The target is a bacterial nucleotidyltransferase domain: MNNSFGIYEKSFNLIVKTLFSFPEIEKAWIFGSRALGNYKKGSDIDIALEGKNINLDTLANLSGLLNDELEIPYELDLIDIKNCDNTDLLTHIKQKGILFLNRTELPPSIREPLD

The starting design is a 122-residue nanobody: EVQLQASGGGLVQAGGSLRLSCAASGSIVGKLPMAWYRQSPGKERELVAKSYRRKTKYADSVKGRFTISNDAAKNTVDLQMNSLKPEDTAVYYCNANLGGFKVDGDGVGGVWGQGTQVTVSS

Here is the predicted structure of the unmutated complex.
């Protein structure tokens, strides 16, 4: 372990590596119950994405990988911040979201193979 | 580039049924949240139904009467509308959503189809 989101370490590492493999994704936040700490075992993983070149194909391919192809026992709900005009949600992400990927500040563990 | 084409609208008497269909030109159904919205003259576009994988959400005004269904193999999203009322008269639009399944509201980005008119008389 350990992330504060209640996500299995192997699954979290897979999520991070998969997001990083899409160069158009510049930043990612976890928001919702897993960011607030009131998640349940079956709660979705809510991820907000930022990137100038994110488009519909980016999200469709990423969802297919994370939700269907990779062995990640969580459902992921992905949003593109640039194309979200829900002010309350954007405020929540800015105030309570937890940044876990920033392409310019790549953690060393993302660059190495998983054991 | 993904395009959405809505069809199946028409004129129907109150109490009747219609089935709307939305065909996507790309392989996105089952991978992105898909939704039906409607807009009456002089009103803002409102969510009718949203579907993502096995999750669905409906506007309160249509619960029990409308059913959204996805077919990822055919890349279509349908809206079965039963027990239609004059208040359901609107242009209906399908949408592939970039704002996620949990986003409530009417202004999320993504791809929109051309509208199809539904008119419920009496």

Residues are numbered sequentially along each chain, not by an antibody scheme. Every structure and outcome here is computed rather than measured.

The binder's Val2, Ile28, Lys31, Leu32, Leu98 and Val111 gather around a target helix bearing Leu56, Leu59 and Ala60. In CDR2, Tyr52 hydrogen-bonds to the target's Ser63, Asn67 and Leu76 backbone, while Arg53 and Lys55 pair with its acidic Asp68, Glu75 and Asp44. CDR3 runs past the target's Asp77 and Asp80 to the loop from Asn83 to Asn86. Each trial makes substitutions in the parent sequence, the best binder so far.

Problem. If we change Leu32 to Tyr, Leu98 to Val and Gly107 to Leu, do we lose predicted affinity?

Solution. Yes, it falls sharply, and no reliable pose emerges. Both original leucines pack against the target's Leu56 and Leu59, so a bulkier ring and a shorter branch may fit that greasy patch poorly. The trial cannot separate the three substitutions.

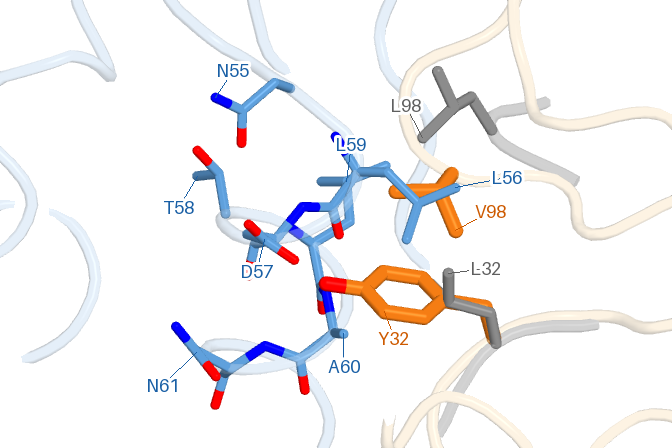
Leu98 to Val and Leu32 to Tyr, overlaid on the earlier pose near the target's Leu56, Leu59 and Ala60, with old side chains gray, new ones orange and target residues blue. Each close-up shows one of several predicted models, with close polar atoms joined by dashes; the text counts only contacts that most of the models share.

Problem. Is the Lys31 to Arg variant predicted to be better, worse or tied?

Solution. Tied, so the parent sequence stays. Arginine keeps this CDR1 position's contacts with the target's Ala60 and Ser63, adding packing on Gly64 and a salt bridge to Glu69. The binder's Gly109 loses its backbone hydrogen bond to the target's Asn83, perhaps offsetting the gain.

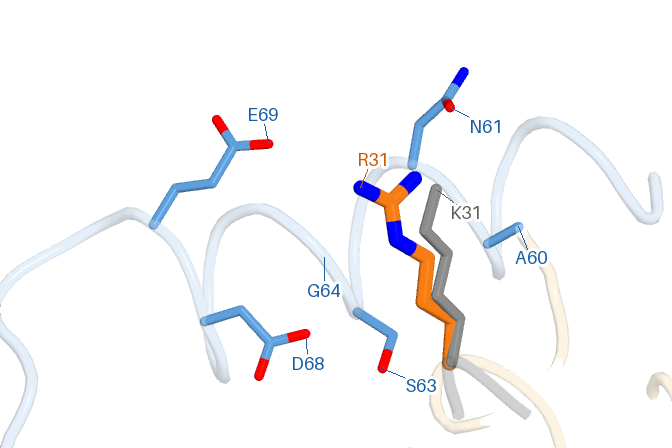
Lys31 to Arg beside the target's Ala60, Ser63, Gly64 and Glu69.

Problem. Which way does computed affinity move with Leu32 to Val?

Solution. Steeply downward, with no trustworthy pose. Leucine covers the target's Leu56, Leu59 and Ala60, and in this parent sequence the shorter valine may give too little support.

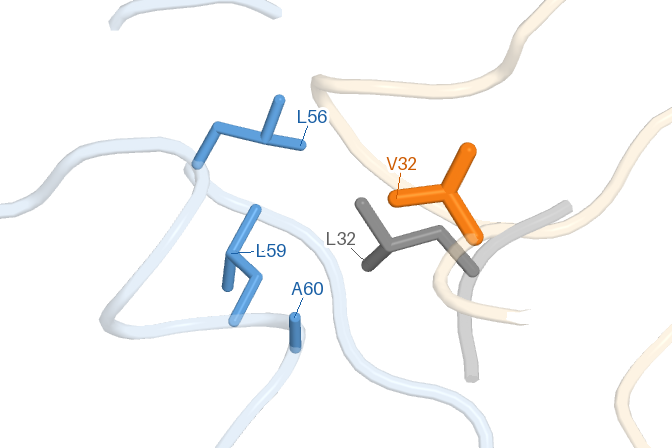
Leu32 to Val beside the target's Leu56, Leu59 and Ala60.

Problem. Do Tyr52 to His, Gly100 to Arg and Lys102 to Thr improve predicted binding?

Solution. No, it is far worse, and the binder's placement is uncertain. The trial removes the hydrogen-bonding tyrosine and Lys102's salt bridge to the target's Asp46, and puts a long side chain where glycine skims the target's Asp77 to Ile79. Any of these could contribute.

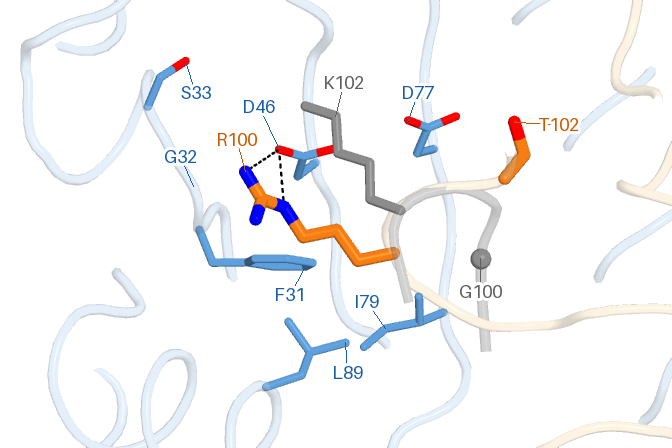
Gly100 to Arg and Lys102 to Thr near the target's Asp46, Asp77 and Ile79.

Problem. What is the likely effect of Lys31 to Arg, Lys102 to Tyr and Val103 to Ser?

Solution. A predicted gain in binding, and all three enter the parent sequence. Arg31 adds packing on the target's Gly64. Tyr102 gives up the salt bridge to the target's Asp46 and bonds through its backbone to Asn86. Ser103 trades packing on the target's Asn86 and Leu89 for a hydrogen bond to Asp85, a natural partner for a hydroxyl. Since Arg31 alone tied, the CDR3 pair probably matters, though neither is isolated.

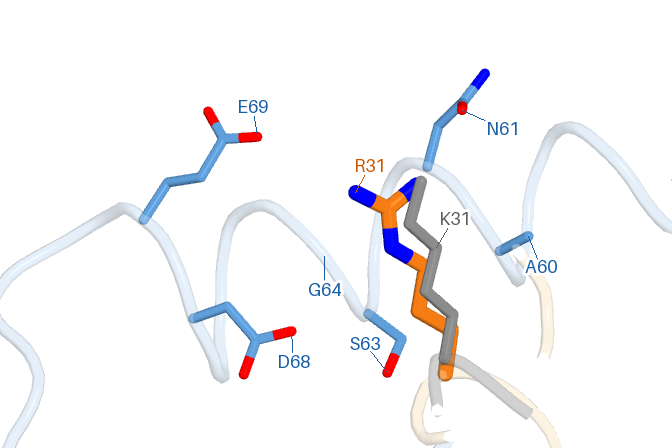
Lys31 to Arg near the target's Ala60, Ser63 and Gly64.

Problem. How does a variant with Arg54 to His, Asp106 to Asn and Gly109 to Leu compare with the parent sequence?

Solution. Its predicted affinity falls short. Asn106 removes a like charge near the target's Asp85, and Leu109 packs on its Asn83. However, His54 lacks arginine's salt bridge to the target's Asp44, and the Ser103 bond to that same Asp85 disappears. No single culprit can be named.

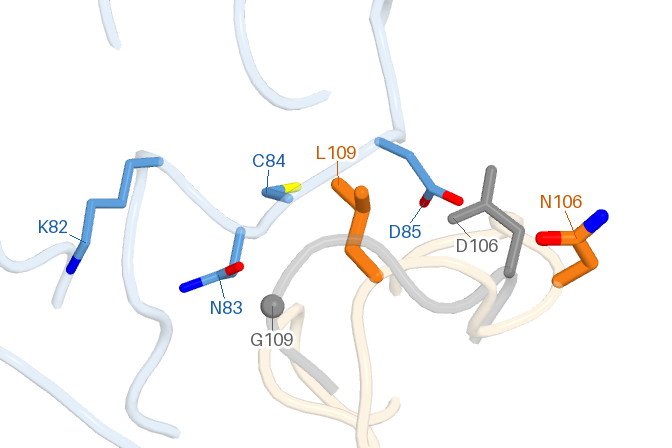
Gly109 to Leu and Asp106 to Asn near the target's Asn83 and Asp85, with the old binder overlaid on the new pose.

Problem. If we make Leu32 to Val in the current parent sequence, do we lose predicted affinity?

Solution. No, it holds about level, and Leu32 stays. Valine still touches the target's Leu56, Leu59 and Ala60, while the binder's Ile28 and Ala96 gain contacts on that helix. The same substitution was very costly earlier, so tolerance here appears to depend on the rest of the binder.

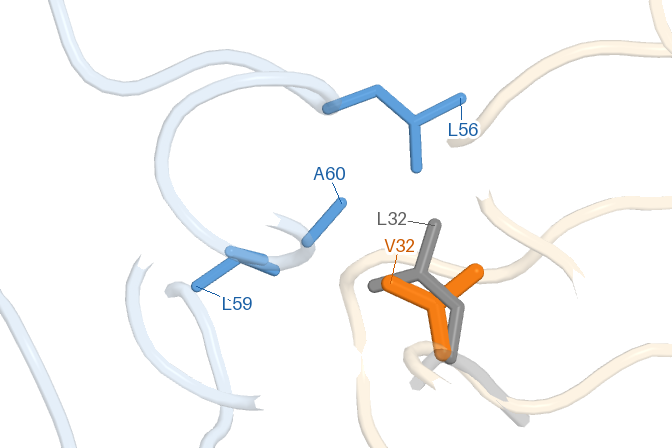
Leu32 to Val against the target's Leu56, Leu59 and Ala60.

Problem. Classify the variant with Arg31 to Lys, Lys55 to Arg and Asp106 to Glu as better, worse or tied.

Solution. Worse, by prediction. Lys31 keeps arginine's contacts, Arg55 keeps the salt bridges to the target's Asp44 and Asp77, and Glu106 only grazes its Asp85. The contacts do not explain this loss.

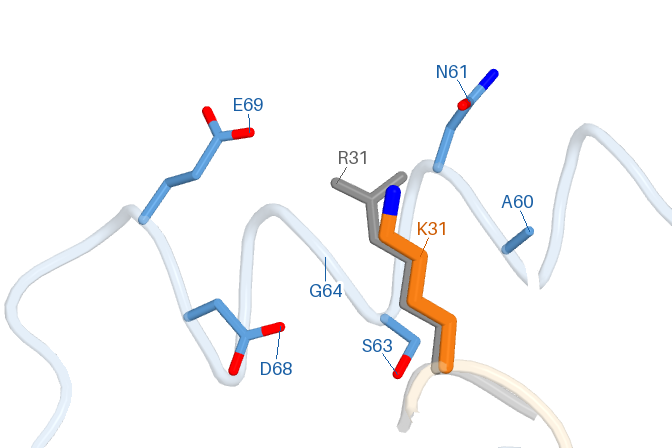
Arg31 to Lys beside the target's Ala60, Ser63 and Gly64.

Problem. In which direction does Gly109 to Arg move modelled affinity?

Solution. It stays about put, and glycine is retained. Glycine hardly reaches the target's Asn83, whereas arginine packs on Asn83 and Asp85 and hydrogen-bonds to the Cys84 backbone. Ordering a flexible side chain may cost what those contacts earn.

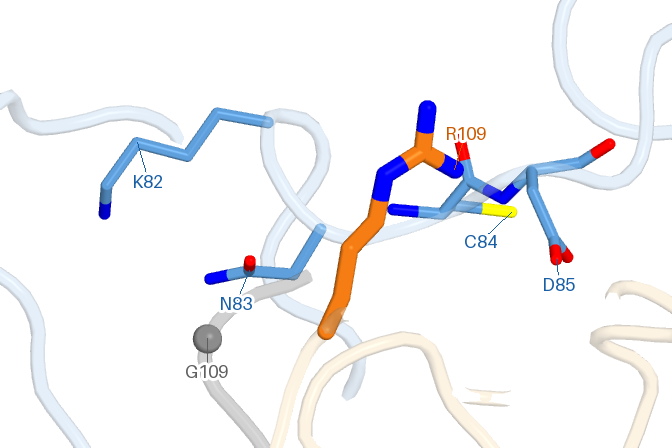
Gly109 to Arg beside the target's Asn83, Cys84 and Asp85.

Problem. Is binding expected to improve with Arg31 to Lys, Arg54 to Gly and Ser103 to Val?

Solution. No, it is much worse, with no dependable pose. Valine cannot supply serine's hydrogen bond to the target's Asp85, and glycine removes a charge facing its Asp44 and Glu75 while probably loosening CDR2. Their separate effects are unresolved.

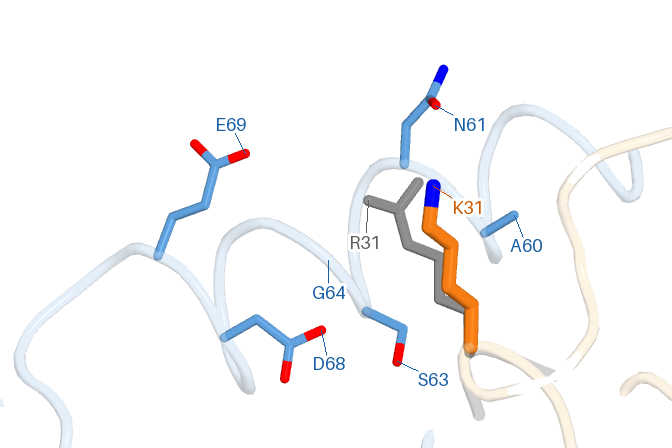
Arg31 to Lys near the target's Ala60, Gly64 and Glu69.

Problem. What are Leu32 to Lys, Gly100 to Leu and Tyr102 to Asp likely to do?

Solution. They bring a large predicted loss, and the complex cannot be placed with confidence. Lysine brings charge to the target's Leu56 and Leu59, leucine may crowd its Leu78 and Ile79, and aspartate adds negative charge near an acidic surface. Each is a plausible cause.

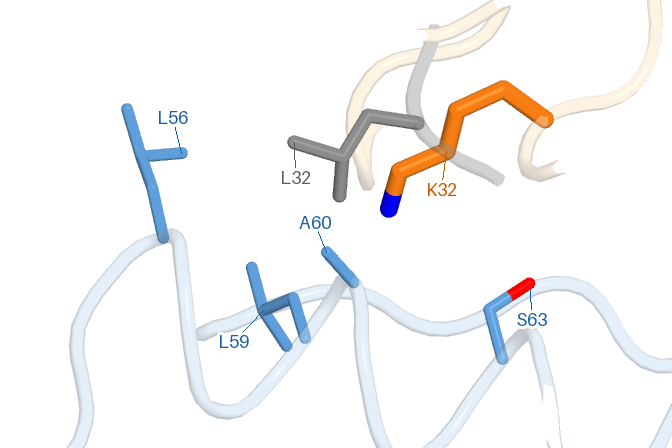
Leu32 to Lys near the target's Leu56, Leu59 and Ala60.

Problem. How does Ser103 to Trp compare with the parent sequence in predicted affinity?

Solution. It falls far short. Tryptophan loses the hydrogen bond to the target's Asp85 and merely brushes Asn86. The binder's Tyr102 and Leu98 also lose contacts with the target's Asn86 and Asn55, suggesting that the large ring displaces CDR3.

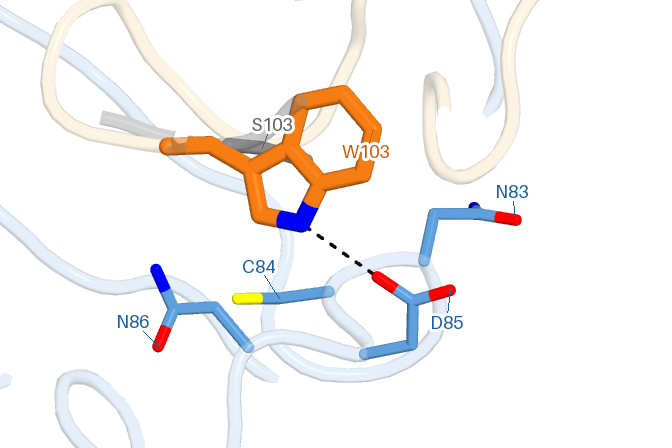
Ser103 to Trp beside the target's Asp85 and Asn86.

Problem. Does Arg54 to Ser cost us predicted affinity?

Solution. No, it is roughly kept, and the parent sequence stands. Serine drops the salt bridge to the target's Asp44 and most contact with Glu75, while the binder's Asp106 gains a backbone bond to the target's Asp85. This arginine seems dispensable, so losing its charge is unlikely to explain the earlier combined losses by itself.

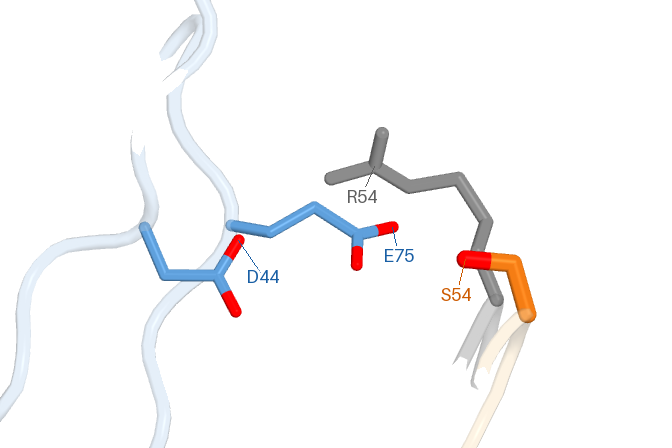
Arg54 to Ser near the target's Asp44 and Glu75.

Problem. Does Asn97 to Ser come out better, worse or tied?

Solution. Better in predicted binding, and it joins the parent sequence. Neither side chain at this CDR3 position touches the target consistently, but Ser103 gains a hydrogen bond to the backbone of the target's Asp85. The effect is probably indirect, through the shape of the loop.

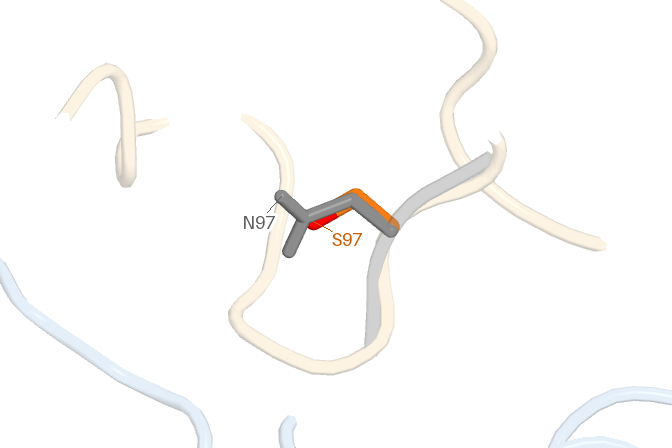
Asn97 to Ser, with no target residue close enough to draw.

Problem. Where does computed affinity go with Ser103 to Leu?

Solution. Downward. Leucine packs on the target's Cys84, Asn86 and Leu89 but forfeits the bonds to Asp85. Other contacts shift, and the binder's Lys55 loses its salt bridge to the target's Asp77. Hydrophobic packing seems a poor exchange for serine's polar anchor.

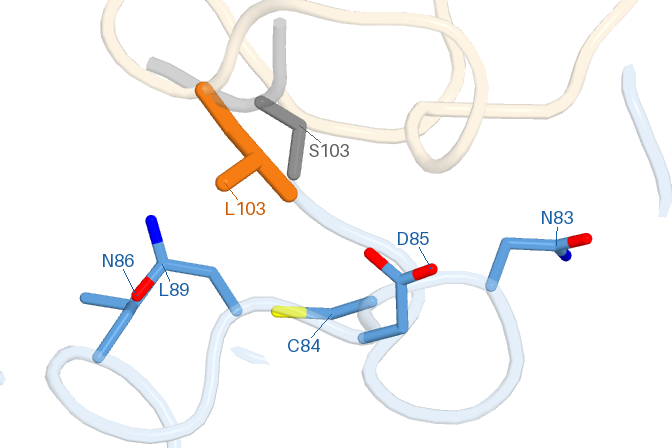
Ser103 to Leu among the target's Cys84, Asp85, Asn86 and Leu89.

Problem. Does Arg31 to Tyr strengthen modelled binding?

Solution. No, it weakens greatly. Tyrosine packs on the target's Ala60, Ser63 and Gly64, but the salt bridge that arginine now makes to Glu69 is gone, as is the binder's Tyr52 bond to the target's Asn67. Since lysine tied with arginine earlier, a flexible positive side chain may matter more than that particular bridge.

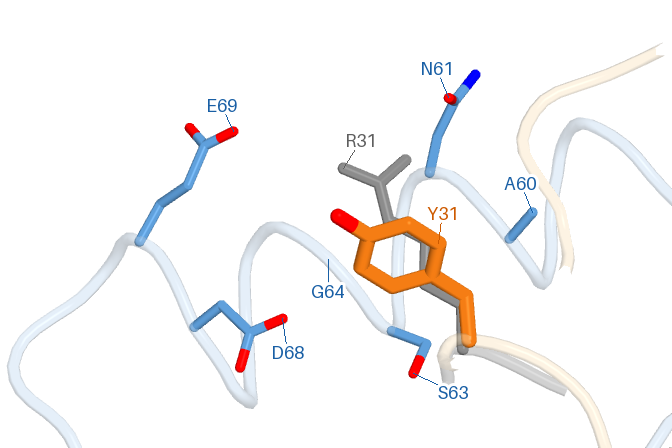
Arg31 to Tyr beside the target's Ala60, Ser63, Gly64 and Glu69.

Problem. What should we expect from Tyr52 to Lys, Leu98 to Gln and Ser103 to Asp?

Solution. A large loss in predicted binding. Lys52 pairs with the target's Asp77, which Lys55 no longer does, and gives up tyrosine's bonds to the target's Asn67 and Leu76. Gln98 sets a polar group against the target's Leu56 and Leu59 and loses the backbone bond to Asp80. Asp103 no longer holds the target's Asp85, which may repel it. The loss cannot be apportioned.

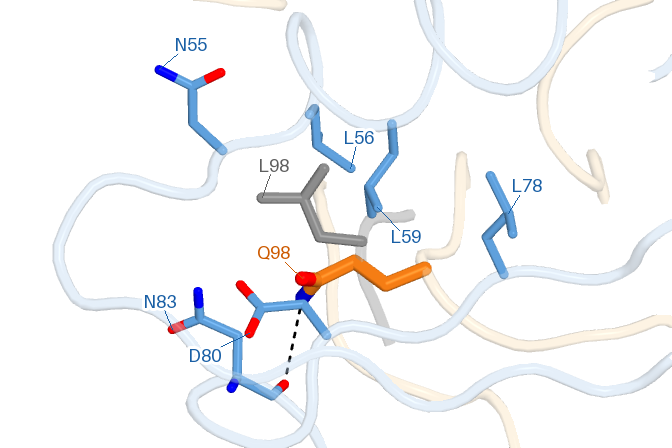
Leu98 to Gln near the target's Leu56, Leu59, Asp80 and Asn83.

Problem. How does Gly100 to His measure up to the parent sequence?

Solution. Its predicted affinity is far lower. Where glycine only skims the target's Ile79, histidine packs on Asp77 and Ile79 and hydrogen-bonds to Asp46 and Asp77. Yet the binder's Ser103 and Gly105 each lose a bond to the target's Asp85. Every variant replacing this glycine fares badly, suggesting that CDR3 needs its small size or flexibility.

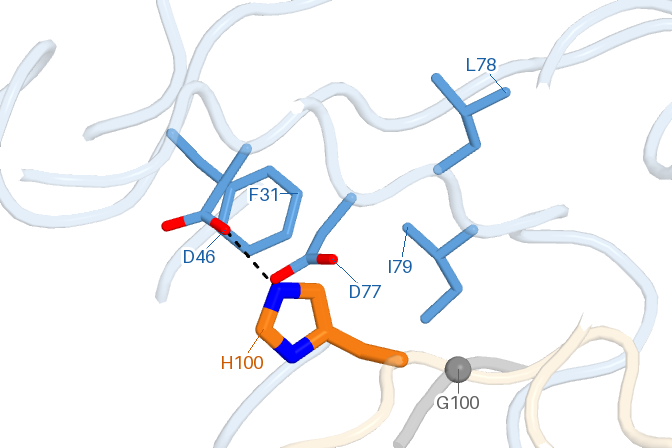
Gly100 to His beside the target's Asp46, Asp77 and Ile79.

The best design overall carries Lys31 to Arg, Asn97 to Ser, Lys102 to Tyr and Val103 to Ser: EVQLQASGGGLVQAGGSLRLSCAASGSIVGRLPMAWYRQSPGKERELVAKSYRRKTKYADSVKGRFTISNDAAKNTVDLQMNSLKPEDTAVYYCNASLGGFYSDGDGVGGVWGQGTQVTVSS

It is predicted to bind far better than the starting design, and its modelled interface is moderately confident.

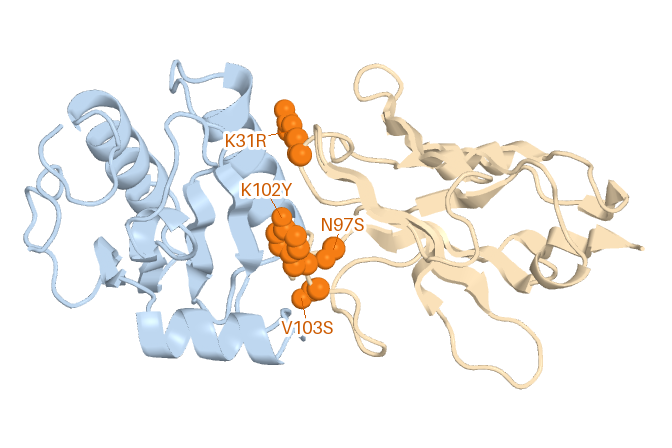
The final complex, with the target pale blue, the binder pale orange and the side chains that differ from the start as orange spheres.

For this target, the predictions favor hydrophobic side chains against its Leu56, Leu59 and Ala60, with leucine the safest choice at binder positions 32 and 98. They favor Arg31, long and positive, near the target's Glu69. The best design also keeps Tyr52 hydrogen-bonded to the target's Asn67 and Leu76, and Arg53 and Lys55 facing its acidic residues, though none of these is tested alone. In CDR3, the predictions favor Ser97, Gly100 and, alongside Tyr102, a small hydrogen-bond donor at position 103 to hold the target's Asp85. Positions 54 and 109 appear more forgiving. The changes to avoid are tyrosine at 31, bulk at 100 or 103, and probably charged or polar groups on the leucine patch. Extra contacts offer no predicted benefit when they cost CDR3 its hold on the target's Asp85.